Designing a minibinder against CorA

The target is the magnesium and cobalt transport protein CorA from Bacillota.

Target sequence: MNIRIKKSRDADKRKTIWLPMEEDKLEEISNELGIEMTTEPNAYIDGSMDERFSKIFGYRDVNIDELNYLMKRLDSFDSREIGKFYATIFGEKLEKMDDLINLTFNMHCYSLVNNFSDLDKLGKDLYLTEKG

Starting binder: SEELAKKIVATIRAVKEKYVPDIPADKLKLLVRPGDPDDPGSVKTKIVMISNDITVTFKLTIKDGEATAELLEVKN

Predicted structure:
Amino acid sequence: MNIRIKKSRDADKRKTIWLPMEEDKLEEISNELGIEMTTEPNAYIDGSMDERFSKIFGYRDVNIDELNYLMKRLDSFDSREIGKFYATIFGEKLEKMDDLINLTFNMHCYSLVNNFSDLDKLGKDLYLTEKG
Amino acid sequence: SEELAKKIVATIRAVKEKYVPDIPADKLKLLVRPGDPDDPGSVKTKIVMISNDITVTFKLTIKDGEATAELLEVKN
Repeated sequence: MNIRIKKSRDADKRKTIWLPMEEDKLEEISNELGIEMTTEPNAYIDGSMDERFSKIFGYRDVNIDELNYLMKRLDSFDSREIGKFYATIFGEKLEKMDDLINLTFNMHCYSLVNNFSDLDKLGKDLYLTEKG
Repeated sequence: SEELAKKIVATIRAVKEKYVPDIPADKLKLLVRPGDPDDPGSVKTKIVMISNDITVTFKLTIKDGEATAELLEVKN
């Protein structure tokens, strides 16, 4: 994922990085930007070339290590799983990083029907669930 | 039975027609969160109808061959 990262919202120095990355490389970039190693939010997302990422995540304080971990989780997802991940964030109104990371482990709790034409399949699937 | 499956579909379509009648079917996604089982013999699931501008959240209950919907939230 292409991510524009800064130390803070008001910082002048910005770097475009690709996450996920190895921890030693992330430390080098953190040192370059003056990002301190903490458990609290320590960096700012200043958008991305990926428009969907920018719209959903793109302008907020984050912990850079947590962000890297989230990107490691998403790196294992196919395009269908990524689509469900973003739809679930929007539908459940998830904002906190720990809720986003927890979602990556709970994708099986959700089904996405991409359009109304698939309703007959959903009706059958829910009926079969009722029967056990 | 296929009759219950049709009732489920009809219930979901009724929610769509009541709360988002003007949004075309091909612009509408459904997020289904299966199973909060508080009653053994029923299925209760949360469904979020998602468009670009609005979400409609409802609980679908399937019990005794019937399907019903309870609105939880409409958010713009």

All structures and outcomes here are computed predictions, and none has been checked by experiment.

Q: The starting binder is our template, the best design so far. Its I62, in the third strand, rests against the target's L126 and E130. What does I62L do?

A: Predicted affinity stays about the same, so the template is unchanged. Leucine keeps no steady hold on the target, and a few contacts elsewhere lapse, suggesting that isoleucine's contacts here contribute little.

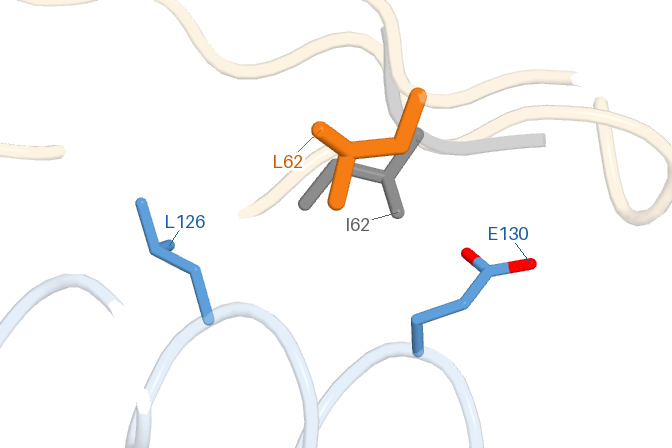
I62L beside target residues L126 and E130, with the old side chain in gray, the new one in orange and the target's residues in blue. Here and below, any dashes link polar atoms that lie close in one sampled model; a bond that most other predictions lack is treated as absent in the text.

Q: Binder L31, in the first strand, lies against the target's T88 and Y110. How does L31F fare?

A: Predicted affinity falls sharply, and the mutation is dropped. The binder no longer has a reliable modelled position. Phenylalanine is also hydrophobic, but its rigid ring may be too large for the space.

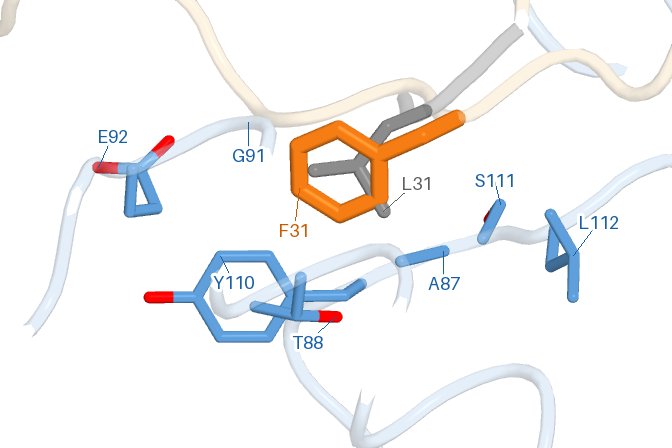
L31F among target residues A87, T88, G91, E92, Y110, S111 and L112.

Q: Next door, binder L30 shares a backbone hydrogen bond with the target's V113 and touches V113, F116 and L119. What follows from L30Q?

A: A large fall in predicted affinity rules this candidate out, and its placement on the target becomes uncertain. Glutamine could make the same backbone bond, so the likely problem is a polar amide among hydrophobic side chains.

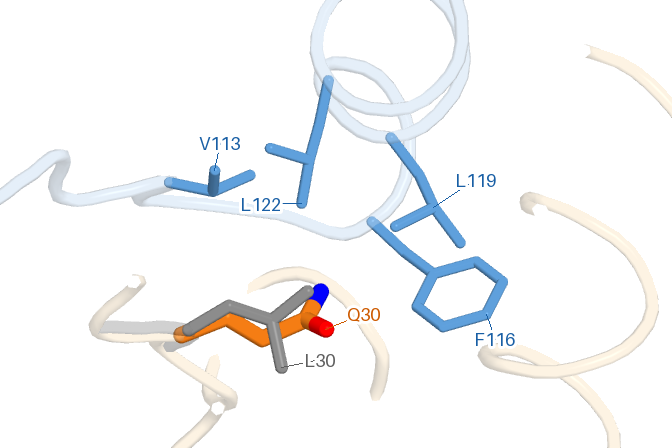
L30Q with target residues V113, F116, L119 and L122.

Q: Binder P34, further along the first strand, only grazes the target's C109. What happens with P34V?

A: Predicted affinity holds level, and the template keeps proline. Valine has the backbone NH that proline lacks, and it forms a backbone hydrogen bond with C109 while touching the target's C109 and T129. These contacts do not explain why nothing is gained.

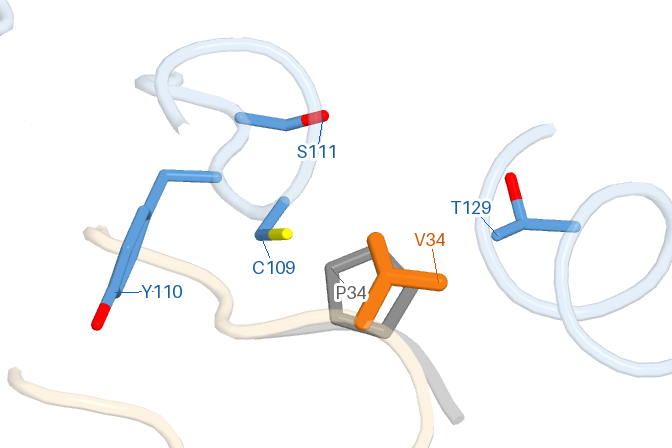
P34V near target residues C109, Y110, S111 and T129.

Q: What if binder I62, lying against the target's L126 and E130, takes a positive charge through I62R?

A: There is no real change in predicted affinity, so isoleucine stays. Arginine preserves both contacts and adds hydrogen bonds to the target's T129 and the backbone of L126. Such bonds may simply replace ones made with water.

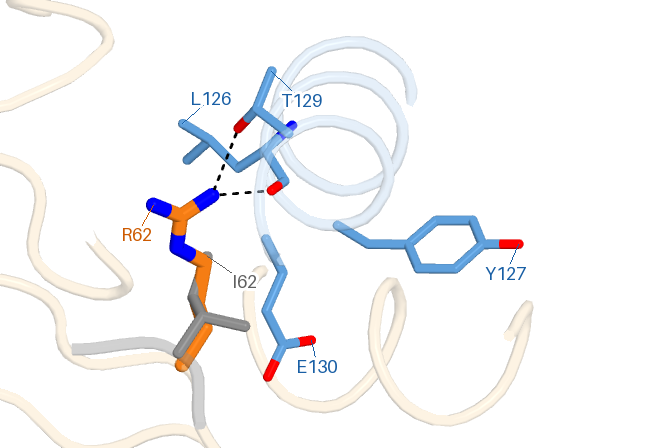
I62R with target residues L126, Y127, T129 and E130.

Q: Binder K29, in the first strand, touches the target's N114. Does K29R make a difference?

A: Predicted affinity barely moves, and the template stands. Arginine still meets N114 and also reaches the target's L112. Both residues are long and positively charged, so they probably serve equally well.

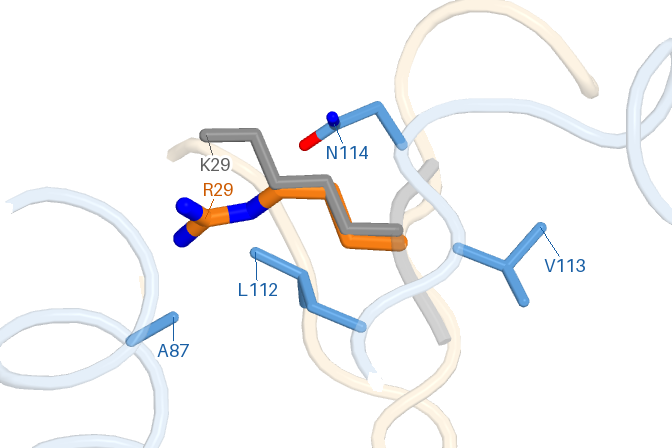
K29R alongside target residues A87, L112, V113 and N114.

Q: L31A shortens the binder side chain that lies against the target's T88 and Y110. What is the result?

A: Predicted affinity falls steeply, with no dependable binding arrangement, so leucine stays. Alanine probably leaves a gap where phenylalanine was too bulky, which points to a site that is particular about size.

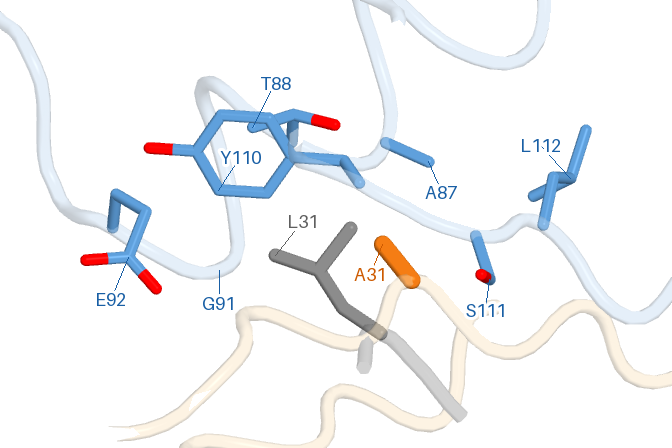
L31A among target residues A87, T88, G91, E92, Y110, S111 and L112.

Q: Binder T55, in the third strand, sits against the target's F90. How does T55Y turn out?

A: The candidate is set aside after a large fall in predicted affinity. Its position on the target cannot be predicted with confidence. Two aromatic rings can pair well, but tyrosine may lack room here or disturb the binder's own sheet.

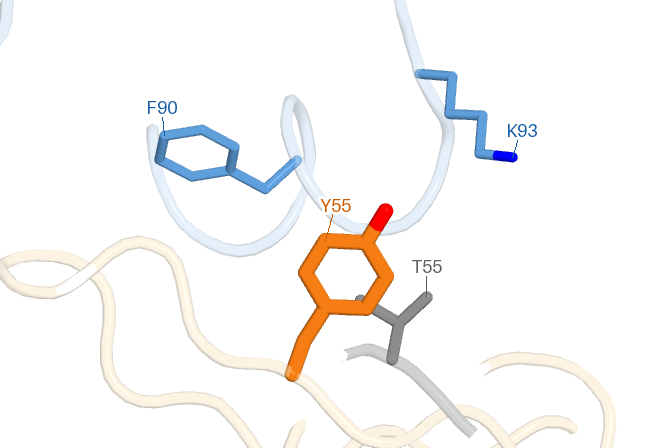
T55Y near target residues F90 and K93.

Q: What does I62K do to the binder position that touches the target's L126 and E130?

A: Predicted affinity is essentially unchanged, as is the template. Lysine makes only a hydrogen bond to the backbone of L126, and elsewhere binder A5 and L30 lose their side-chain contacts with the target's K124 and V113, respectively. With leucine, arginine and lysine all tolerated, position 62 appears permissive.

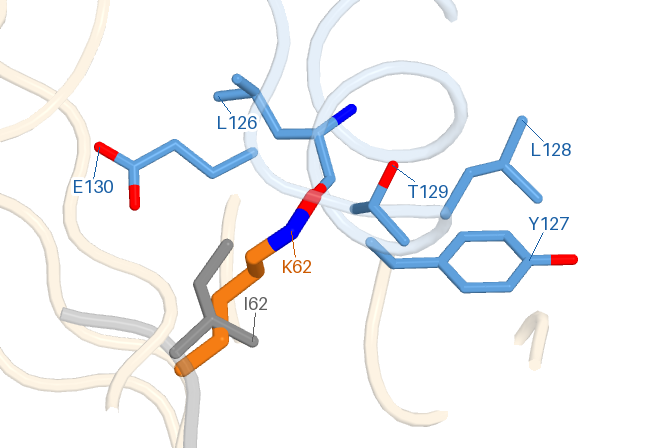
I62K with target residues L126, Y127, L128, T129 and E130.

Q: Binder V43, in the second strand, meets the target's T129 and E130. What comes of V43A?

A: Predicted affinity remains about where it was, and valine is retained. Alanine touches only E130, while binder T45 gains a hydrogen bond to that residue. Either valine contributes little or the new bond offsets the loss.

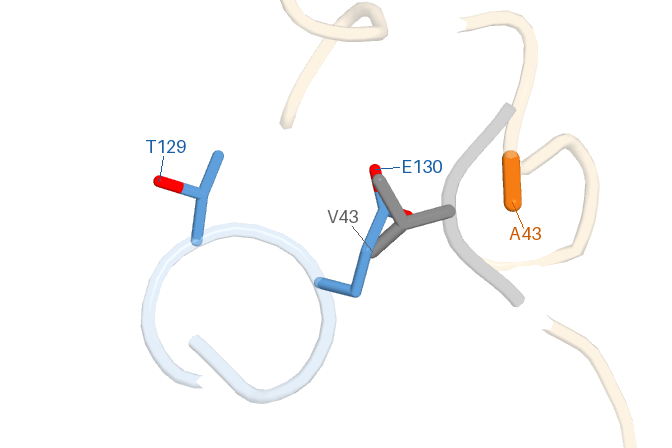
V43A beside target residues T129 and E130.

Q: Binder L4, early in the helix, leans on the target's Y127. What is the effect of L4N?

A: The template stays, since predicted affinity hardly shifts. Asparagine still touches Y127, and the backbone of binder D64 gains a hydrogen bond to the target's E130. This spot may be exposed enough to accept a polar group.

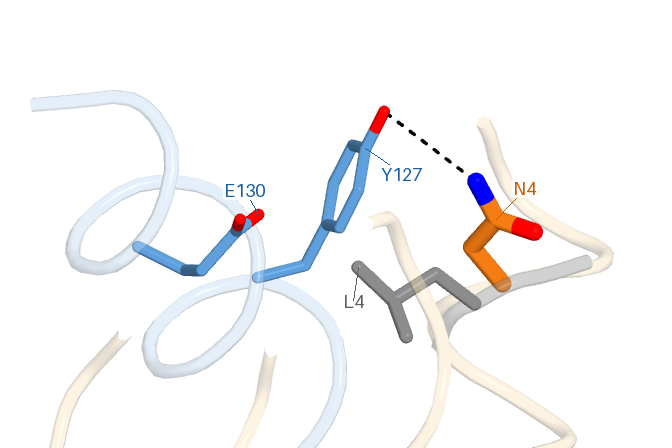
L4N with target residues Y127 and E130.

Q: L31I keeps the size of the binder residue against the target's T88 and Y110 but moves its branch. Does that matter?

A: Predicted affinity falls, though less than with phenylalanine or alanine, and the mutation is left behind. Isoleucine touches the target's A87, T88 and L112 but misses Y110. Branching nearer the backbone probably fits less well, so shape seems to matter along with size.

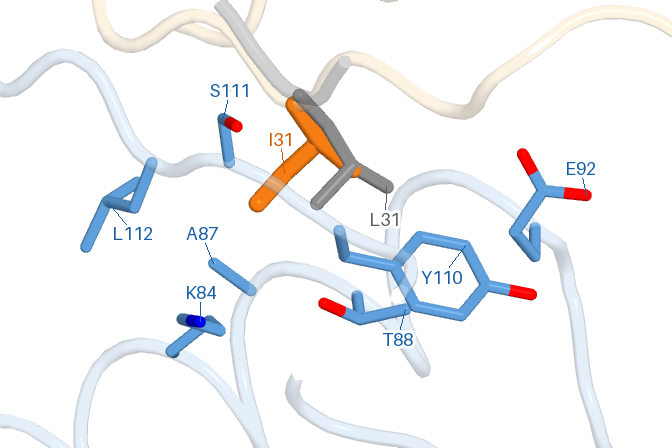
L31I among target residues K84, A87, T88, E92, Y110, S111 and L112.

Q: Binder L28, in the first strand, contacts the target's F116. How does L28Y do?

A: Predicted affinity falls a long way, so the template keeps leucine. No trustworthy arrangement of the complex emerges. Binder I12, K16, A25 and L30 also surround F116 in the template, and a larger ring with a polar hydroxyl may not fit among them.

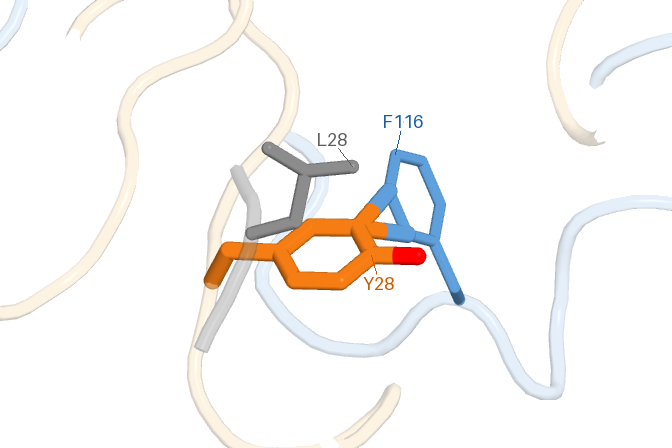
L28Y next to target residue F116.

Q: Binder E2, at the start of the helix, has no lasting contact with the target. What does E2N bring?

A: No appreciable change in predicted affinity follows, and the mutation is not kept. Asparagine also stays clear of the target, which likely explains the result. Elsewhere, binder K46 gains contact with the target's G91, including a hydrogen bond, and binder I47 replaces M49 against the target's F116.

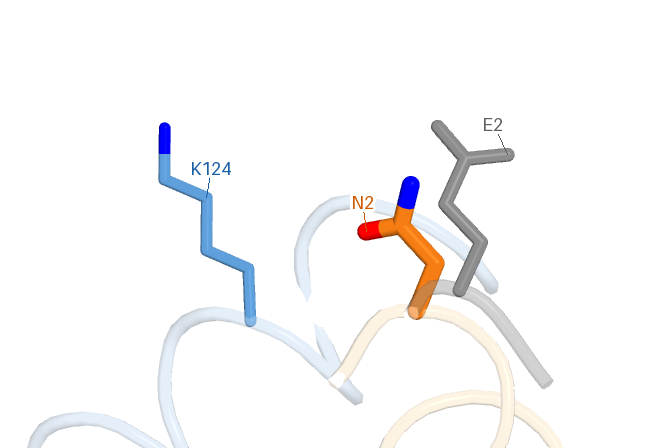
E2N with target residue K124.

Q: Binder G41, in a loop, just brushes the target's E130. What happens with G41S?

A: Predicted affinity is much the same, leaving the template as it is. Serine makes no consistent contact, so its hydroxyl probably faces water.

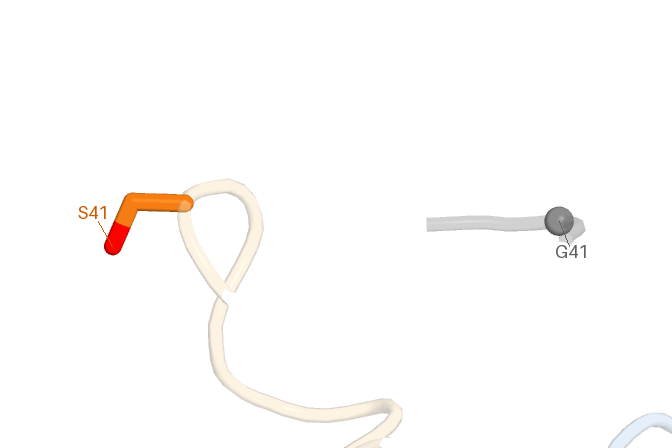
G41S, with the old binder laid onto the new pose and no target residue close enough to draw.

Q: V43F puts a ring at the binder position that meets the target's T129 and E130. How does this candidate fare?

A: Predicted affinity rises, and this becomes the template. Phenylalanine keeps both contacts and reaches the target's L126. Binder L28 gains a backbone hydrogen bond with the target's F116, K29 a hydrogen bond with the target's N114, and L30 a contact with the target's L122, while binder A5, M49 and T55 lose contacts. The ring likely covers hydrophobic surface that neither valine nor alanine reaches, though the wider shifts may contribute.

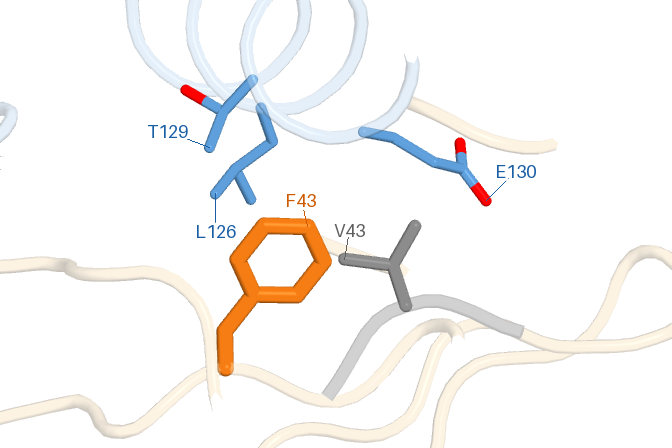
V43F with target residues L126, T129 and E130, the old binder laid onto the new pose.

Q: In the template carrying F43, binder K46 in the second strand touches the target's G91 and E92 and hydrogen-bonds to the backbone of G91. What does K46W do?

A: Predicted affinity rises, and W46 joins F43 in the template. Tryptophan preserves those interactions and adds the target's Y110. Binder A5, L31 and I50 gain contacts with the target's K124, L112 and Y86, respectively, while the hydrogen bonds just gained by binder L28 and K29 disappear. The indole probably suits this spot because it offers a broad surface yet can still donate a hydrogen bond.

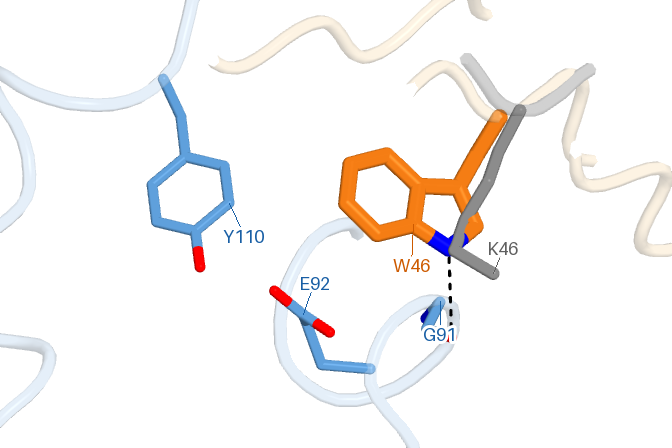
K46W with target residues G91, E92 and Y110.

The best design overall carries V43F and K46W. Its predicted affinity is far above that of the starting binder, and its interface is modelled with confidence.

Final binder: SEELAKKIVATIRAVKEKYVPDIPADKLKLLVRPGDPDDPGSFKTWIVMISNDITVTFKLTIKDGEATAELLEVKN

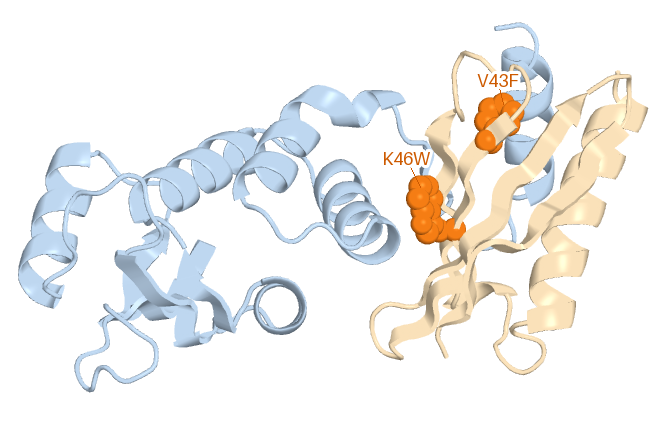
The whole final complex, with the target in pale blue, the binder in pale orange and the side chains that differ from the start as orange spheres.

Against this target, the predictions favor a binder strand whose backbone, at L30 and V32, pairs with the target's V113 and S111. Along it, leucine is favored at binder positions 28 and 30, against the target's F116, and at 31, against the target's T88 and Y110. The binder's helix covers the target's surface from F116 to Y127, notably through I8, V9 and I12, although these were never varied.

The predicted gains come from aromatic side chains on the second strand: phenylalanine at binder position 43, reaching the target's L126, and tryptophan at 46, spanning the target's G91, E92 and Y110. Modelled salt bridges also link binder R33 and K44 to the target's E92, binder D53 to the target's K55, and binder E73 to the target's K93, but their value is untested.

The predictions argue against tyrosine at binder positions 28 and 55, polar glutamine at 30, and a larger, smaller or differently branched residue at 31. The substitutions tried at binder positions 2, 4, 29, 34, 41 and 62 make little predicted difference, even when they add hydrogen bonds. What the predictions favor is keeping the closely fitting leucines and adding bulk only where the target appears to have room.